# Editing a nanobody against Protein takeout

The target was Protein takeout from Hemiptera.

Target sequence: MLPVRSSILFLCCAVISQVASAPNSPPAKLPKTFKRCKKLDPNLPDCLRTAVQGVIPEFVKGVPSLGVLPLDPLELKTLVIEQGDGPVSIKLDFKDLFIHGIASAVITSVTSNLKNYTINLTAELKKPIILDGMYNVHGKVLILPITGTGKCKLVLEGFRAKIGIKGKAITKNGIKYMEVQTFKFGLSTTKLRVKLENLFNGDKALGDNMNVFLNENWEDILKELQPGFEDSLSQAFLEISNRVFTKVPFDQIFLD

Starting nanobody, numbered sequentially: QVQLQESGGGLVQPGGSLRLSCAASGRLSDEYTMSWFRQAPGKEREFVAVASRDNSRNFYADSVQGRFTVSRDDAKNTVYLQMNSLKPEDTAVYYCAIWQPDESKKARIYWGQGTQVTVSA

Predicted structure:
Amino acid sequence: MLPVRSSILFLCCAVISQVASAPNSPPAKLPKTFKRCKKLDPNLPDCLRTAVQGVIPEFVKGVPSLGVLPLDPLELKTLVIEQGDGPVSIKLDFKDLFIHGIASAVITSVTSNLKNYTINLTAELKKPIILDGMYNVHGKVLILPITGTGKCKLVLEGFRAKIGIKGKAITKNGIKYMEVQTFKFGLSTTKLRVKLENLFNGDKALGDNMNVFLNENWEDILKELQPGFEDSLSQAFLEISNRVFTKVPFDQIFLD
Amino acid sequence: QVQLQESGGGLVQPGGSLRLSCAASGRLSDEYTMSWFRQAPGKEREFVAVASRDNSRNFYADSVQGRFTVSRDDAKNTVYLQMNSLKPEDTAVYYCAIWQPDESKKARIYWGQGTQVTVSA
Repeated sequence: MLPVRSSILFLCCAVISQVASAPNSPPAKLPKTFKRCKKLDPNLPDCLRTAVQGVIPEFVKGVPSLGVLPLDPLELKTLVIEQGDGPVSIKLDFKDLFIHGIASAVITSVTSNLKNYTINLTAELKKPIILDGMYNVHGKVLILPITGTGKCKLVLEGFRAKIGIKGKAITKNGIKYMEVQTFKFGLSTTKLRVKLENLFNGDKALGDNMNVFLNENWEDILKELQPGFEDSLSQAFLEISNRVFTKVPFDQIFLD
Repeated sequence: QVQLQESGGGLVQPGGSLRLSCAASGRLSDEYTMSWFRQAPGKEREFVAVASRDNSRNFYADSVQGRFTVSRDDAKNTVYLQMNSLKPEDTAVYYCAIWQPDESKKARIYWGQGTQVTVSA
């Protein structure tokens, strides 16, 4: 998508390729502590909700056997949001971004159509989502210029997530896996707080005023940036989800 | 409560120069910024330049970088905009603006009435 993001992904892929270098590697196994659900369970939605809820503490710490890094904090090496037209017209690059708070997730529903490899999930967070890392921004928010490079912290209160996964079957050595084709991430929040350090090369008056402005107008600004933010997260989560789905047999995740 | 008066606009040929000034008076906070915006016919108001209090950290829109110079005389509460190498696309009403906290600590922009700059052959 973006040149900087592609370059970093290439380096990460080189490391990941070493882990997945053998075409005939044995299928990965889910840890025995993970609840598994039968595809034909009349209470499948409740089983899946409970299963997903139960794996969160394990995924928070990471699952090395699956090559899954920790989910809390979740590290995103890069995240780029670019919006060209409209009242918010910016390029916003995050680097070394950490997402804190996923451990507090309460899964409120899981529905599925496993014949079509479709899974839908909703969650609410008991604690704020906190993003911290490095940022670079250039452009305008409403009519005001914004430029800066430095540390950032974003706090999202009352966070809710909607996740839609659609995949297809793939077969490796006679074993069926699900490959995620689309990952749709949606968010809502009741309040966003933002702190960007070193705005305007450290000019105190400009930087302080801009931070106040961003927090006063957070809802309008988020509304404009949200589709780009959700799209970028959807792409990152697509890659992460496939580290599990394409390594663990489908019938091991969803039992007969 | 904040008054801003721009001056120095006019008609100029392409490649020419103009110097705008804006004097501020009224209730000014300890940390206010002075800036220039412009609005061309049929377009949204856009940022041009902003001066720091001591002129150490001035910022410009990409479209004017290298051609315009903003400066601030803090003793007179006055901001200037030196516009060189003017182009027809610089034609606009130029607005002086102050950005400062109000009594509720909200960031507020106070606008002048504007001065017309016209660049045509």

All structures and binding outcomes below were predictions from modelled interfaces, not measurements.

## Trial 1: Thr33→His, Lys106→Glu

In the starting nanobody, the first template, CDR1 Thr33 touched target Ala205 and Leu206, and CDR3 Lys106 touched target Glu216. The predicted effect of replacing both was strongly negative. No reliable pose emerged. Histidine may have crowded the target helix, or glutamate may have repelled Glu216.

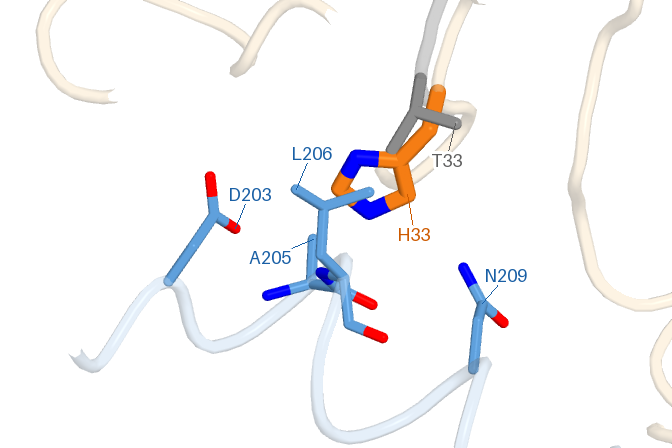
Thr33→His near target Asp203, Ala205, Leu206 and Asn209, with the old side chain gray, the new one orange and target residues blue. Dashes in these pictures mark polar contacts in a single prediction; the text follows the consensus of the predictions, so the two can differ.

## Trial 2: Ser56→Arg, Asn58→Ser, Ile109→Val

Ser56 and Asn58 in CDR2 had no consistent target contacts, while Ile109 in CDR3 rested on target Leu144. The variant was a much poorer predicted binder and could not be placed reliably. Reduced hydrophobic cover of Leu144 was one possible cause.

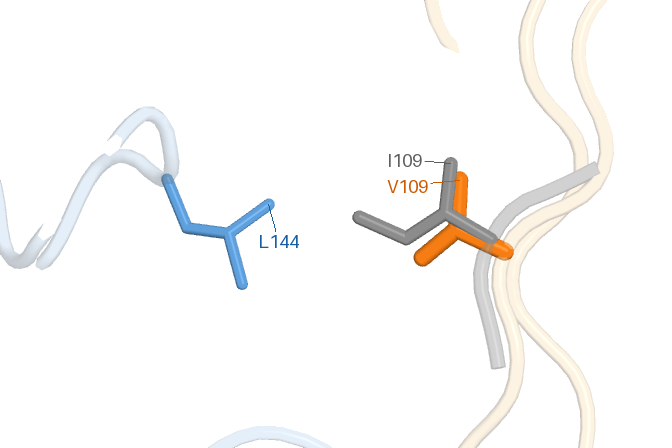
Ile109→Val beside target Leu144, overlaid on the template's pose.

## Trial 3: Arg57→His, Phe59→Tyr

In CDR2, Arg57 lay along target Asn201–Asp203 and hydrogen-bonded to the Asn201 backbone, while Phe59 touched target Thr147 and Phe200. Predicted binding was essentially unchanged, and the template was kept. His57 bonded to Asn201, and Tyr59 added target Leu206 and a bond to the Phe200 backbone. These gains may have offset histidine's shorter reach.

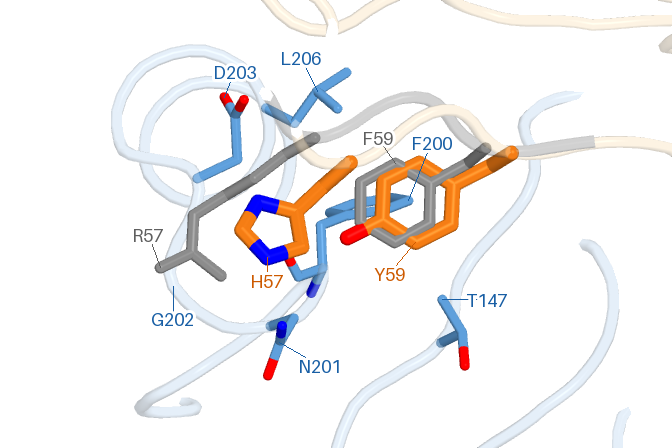
Phe59→Tyr and Arg57→His with target Thr147, Phe200, Asn201 and Leu206.

## Trial 4: Ser52→Gly, Pro101→Ile

Ser52 in CDR2 only grazed target Asp203, as Pro101 in CDR3 did target Asn209. The variant came out ahead in the prediction and became the template. Gly52 remained marginal, whereas Ile101 settled against target Asp208, Asn209 and Val212. Fuller coverage of this helix probably helped, although neither edit was tested alone.

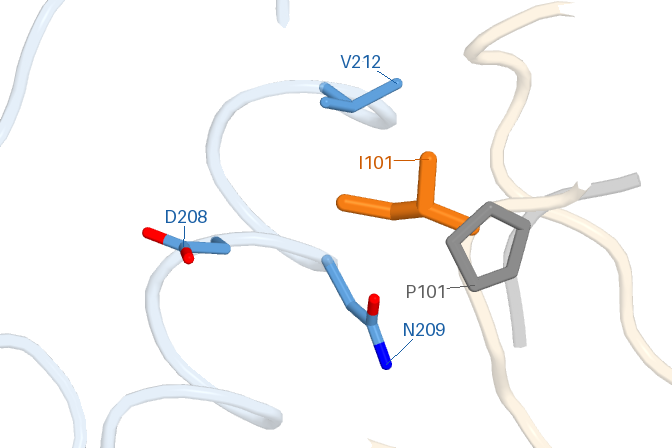
Pro101→Ile with target Asp208, Asn209 and Val212.

## Trial 5: Phe59→Asn, Ile101→Lys

The template's Phe59 contacted target Thr147, Phe200 and Leu206, and its Ile101 contacted target Asp208, Asn209 and Val212. The edits were computed to be highly unfavorable. No dependable pose was found, plausibly because polar side chains suited these partly hydrophobic patches poorly.

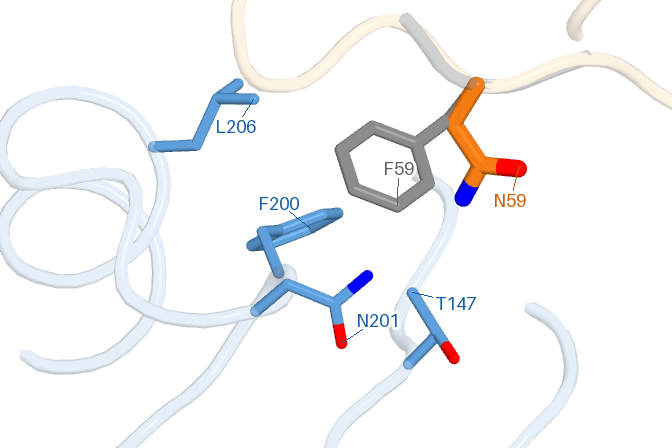
Phe59→Asn overlaid on the template's pose, with target Thr147, Phe200, Asn201 and Leu206.

## Trial 6: Phe59→Ile, Trp99→Ser, Gln100→Ser

Binder Phe59 covered the patch around target Phe200. In CDR3, Trp99 spanned target Leu144, Leu206, Asn209, Met210 and Phe213, and Gln100 brushed Asn209. The edits were predicted to diminish binding greatly. Both serines hydrogen-bonded to Asn209, but the tryptophan's packing vanished, Ile59 scarcely reached its patch, and binder Ala107 lost target Phe213. Hydrogen bonds apparently could not replace so much nonpolar contact.

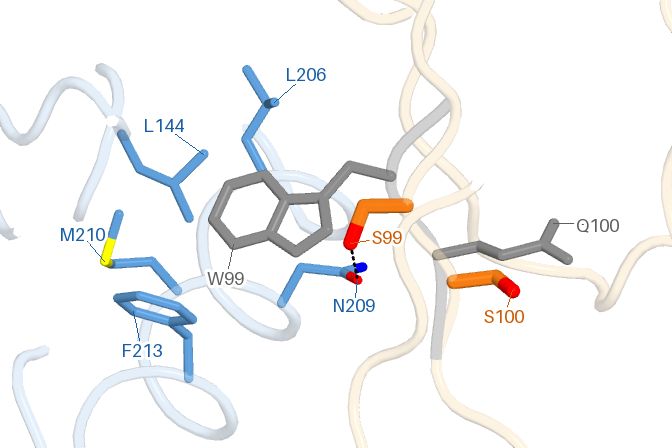
Trp99→Ser and Gln100→Ser with target Leu144, Leu206, Asn209, Met210 and Phe213.

## Trial 7: Gly52→Glu, Arg57→Trp, Phe59→Glu

In CDR2, Gly52 grazed target Asp203, Arg57 engaged target Asn201 and Asp203, and Phe59 covered target Thr147, Phe200 and Leu206. The variant came out far behind in the prediction, without a reliable pose. Added negative charge near Asp203 and the hydrophobic patch was a likely burden.

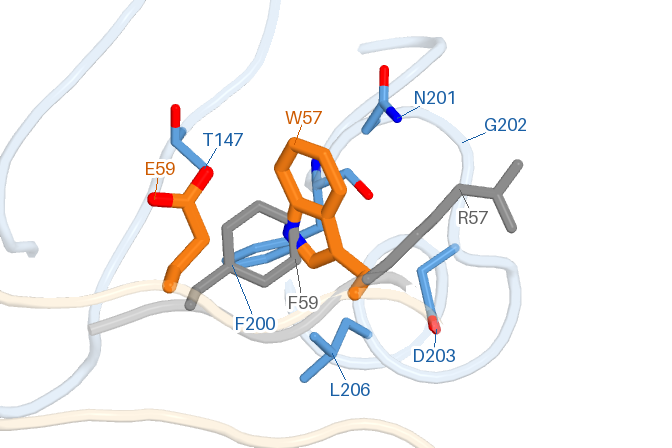
Arg57→Trp and Phe59→Glu with target Thr147, Phe200–Asp203 and Leu206.

## Trial 8: Thr33→Tyr, Arg57→Asn, Ile101→Leu

On the binder, Thr33 touched target Ala205 and Leu206, Arg57 bonded to target Asn201, and Ile101 met target Asp208, Asn209 and Val212. The predicted effect was strongly negative. Tyr33 gained a hydrogen bond to target Asp203, but Asn57 lacked the Asn201 bond and Leu101 missed Asp208. Binder Val50 and Trp99 also lost Leu206 and Asn209, respectively, suggesting that the bulky tyrosine shifted the interface.

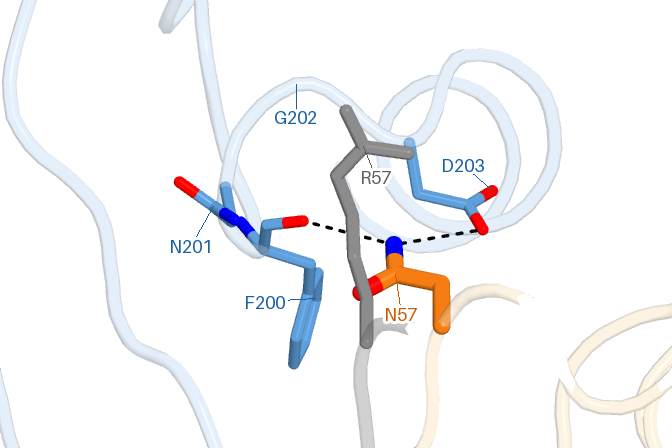
Arg57→Asn with target Phe200–Asp203.

## Trial 9: Ser56→Phe, Ala107→Leu

Binder Ser56 had no consistent partner, while CDR3 Ala107 touched target Val212 and Phe213 and bonded through its backbone to target Glu216. The pair was computed to be favorable and entered the template. Leu107 kept that bond and contacted target Asn209 and Phe213, although binder Trp99 lost Asn209. Phe56 found no steady partner, so a closer fit of leucine to the helix was a plausible but unproven explanation.

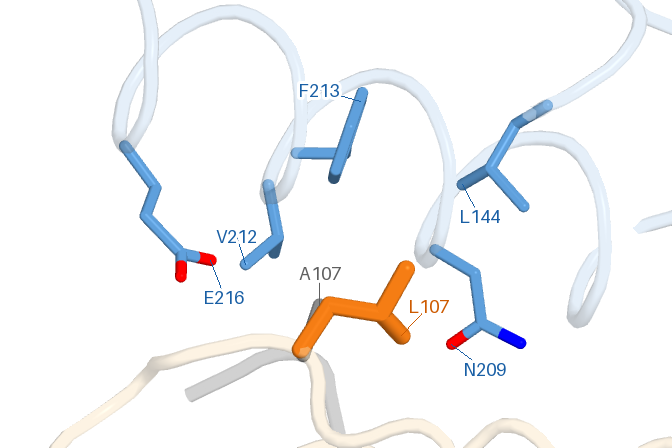
Ala107→Leu with target Asn209, Val212, Phe213 and Glu216.

## Trial 10: Val50→Asp, Ile101→Val

Val50 in CDR2 rested on target Leu206, and binder Ile101 on target Asn209 and Val212. A much poorer predicted binder resulted, and its pose was uncertain. Burying a carboxylate against leucine was probably costly, and the shorter Val101 may have added to the loss.

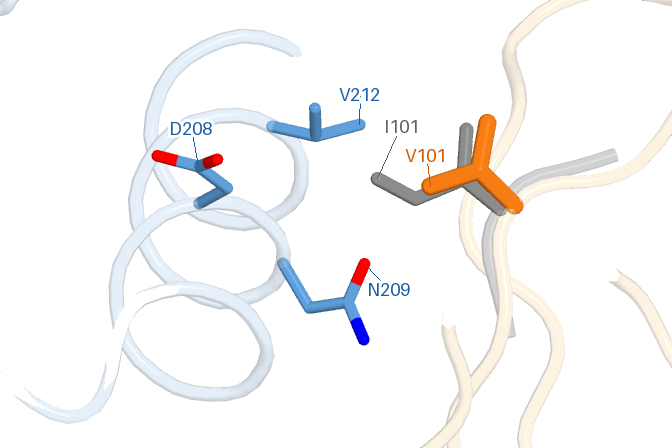
Ile101→Val with target Asp208, Asn209 and Val212.

## Trial 11: Ile101→Pro, Leu107→Ala

Binder Ile101 and Leu107 together covered target Asn209, Val212 and Phe213. Restoring the starting residues was predicted to diminish binding sharply. No trustworthy pose remained, consistent with the template relying on one or both larger side chains to cover the helix.

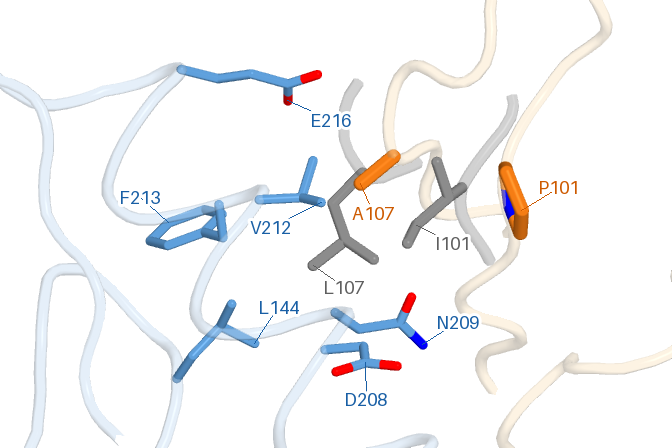
Leu107→Ala and Ile101→Pro with target Asp208, Asn209, Val212 and Phe213.

## Trial 12: Asp54→Ser, Phe59→Leu, Leu107→Phe

Asp54 in CDR2 sat near the like-charged target Asp203. Binder Phe59 touched target Thr147, Phe200 and Leu206, and binder Leu107 touched target Asn209 and Phe213. The predicted effect was roughly neutral, so the template stood. Ser54 removed the charge pairing, Leu59 exchanged Leu206 for target Pro145, and Phe107 added target Leu144. Binder Glu31 and Phe56 gained contacts while Lys106 lost one, so gains and losses may have cancelled.

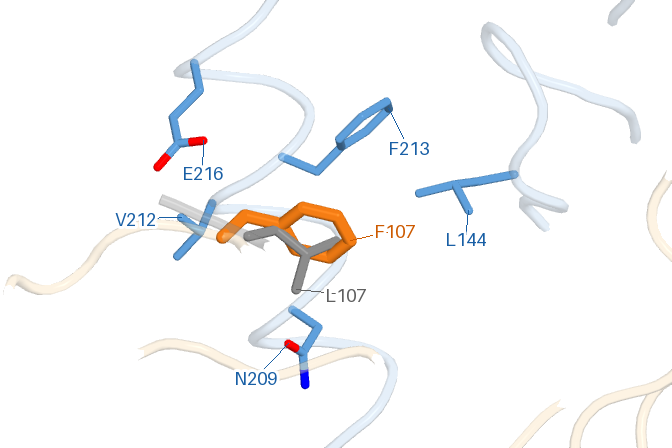
Leu107→Phe with target Leu144, Asn209, Phe213 and Glu216.

## Trial 13: Val50→Phe, Leu107→Phe, Ile109→Val

In the template, Val50 met target Leu206, Leu107 met target Asn209 and Phe213, and Ile109 met target Leu144. This combination was computed to be highly unfavorable. Phe50 reached target Asp203, Phe107 broadened its contacts, and binder Glu44 formed a salt bridge with target Lys140. However, Val109 only skimmed Leu144, binder Arg53 lost its bond to Asp203, and binder Phe59 lost Leu206. Since Phe107 had appeared in a neutral variant, crowding at position 50 or shortening at 109 seemed likelier causes.

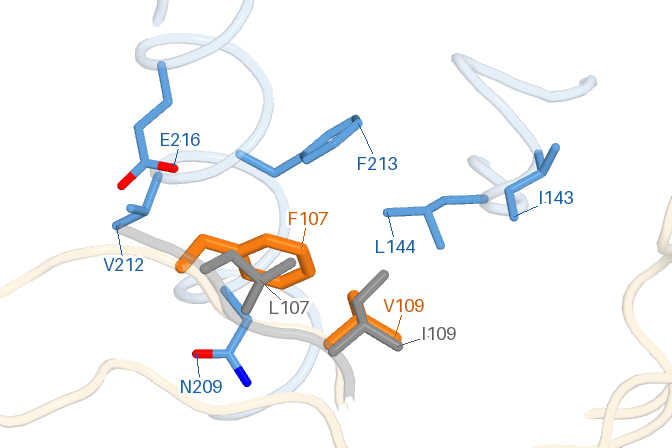
Leu107→Phe and Ile109→Val with target Ile143, Leu144, Val212 and Phe213.

## Trial 14: Glu31→Ser, Thr33→Ala, Arg57→Gly

In CDR1, Glu31 touched target Ala205 near the like-charged Asp208, and Thr33 touched target Ala205 and Leu206. Binder Arg57 bonded to the target Asn201 backbone. The edits were predicted to boost binding and were carried forward. Ser31 retained Ala205, Ala33 made only light contact, and Gly57 had no steady partner. Binder Phe56 now lay against target Gly202 and Asp203, its backbone bonded to Asn201. Relief of repulsion and room for Phe56 may both have contributed.

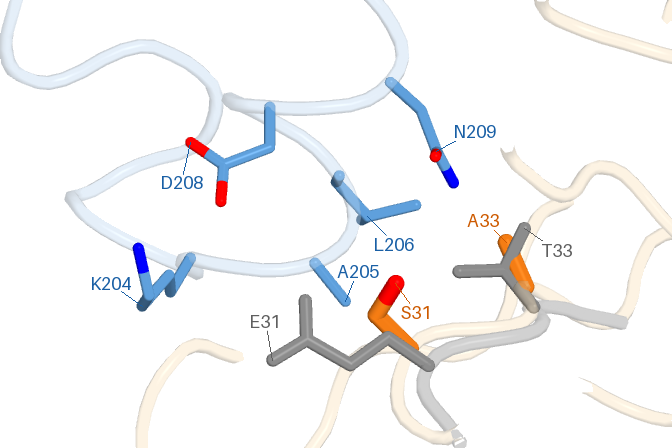
Glu31→Ser and Thr33→Ala with target Ala205, Leu206, Asp208 and Asn209.

## Trial 15: Arg53→Ser, Phe59→Trp, Leu107→Ile

In CDR2, the Arg53 backbone bonded to target Asp203, and Phe59 touched target Thr147, Phe200, Asn201 and Leu206. Binder Leu107 touched target Asn209 and Phe213. The variant came out behind in the prediction. These contacts persisted and Ile107 added target Val212, but binder Phe56 lost its bond to Asn201. The larger Trp59 may have disturbed CDR2, though the contacts explained little.

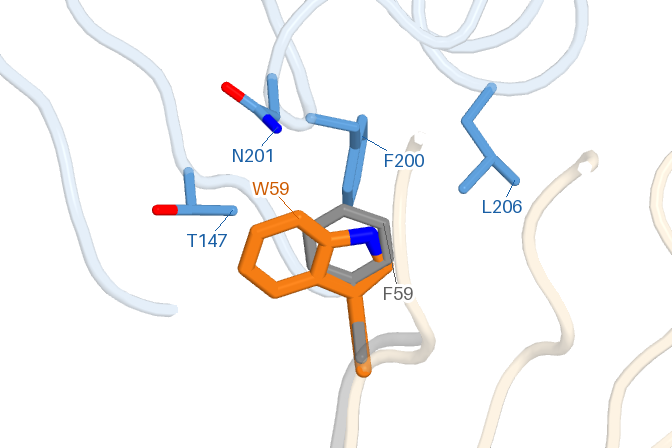
Phe59→Trp with target Thr147, Phe200, Asn201 and Leu206.

## Final design and target preferences

The best design combined Glu31→Ser, Thr33→Ala, Ser52→Gly, Ser56→Phe, Arg57→Gly, Pro101→Ile and Ala107→Leu. It was a far better predicted binder than the starting nanobody, with a confidently modelled interface.

Final sequence: QVQLQESGGGLVQPGGSLRLSCAASGRLSDSYAMSWFRQAPGKEREFVAVAGRDNFGNFYADSVQGRFTVSRDDAKNTVYLQMNSLKPEDTAVYYCAIWQIDESKKLRIYWGQGTQVTVSA

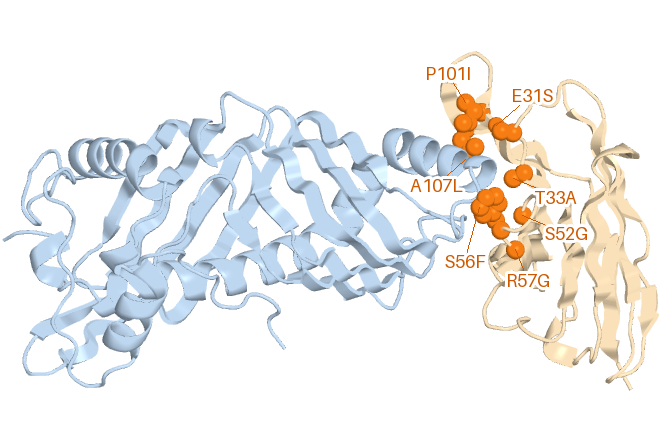
The final complex, with the target pale blue, the binder pale orange and side chains differing from the start as orange spheres.

The predictions favored substantial hydrophobic side chains in CDR3: Ile101 and Leu107 along the target helix at Asn209, Val212 and Phe213, Trp99 across target Leu144, Pro145 and Leu206, and Ile109 on Leu144. Framework Phe37, Phe47 and Trp111, never edited, covered target Ile143 and Pro145. In CDR2, they favored compact Val50 on target Leu206, Phe56 beside Gly57 at the target's Asn201–Asp203 loop, and Phe59 on target Phe200, where tyrosine and leucine also appeared in neutral variants. Small, uncharged residues suited binder positions 31 and 33.

Because edits always came in groups, individual penalties remained inferences. The predictions disfavored combinations that put charged or small polar residues at binder positions 50, 59, 99 or 101, enlarged 33 or 50, shortened 109, or placed acidic side chains near target Asp203 or Glu216.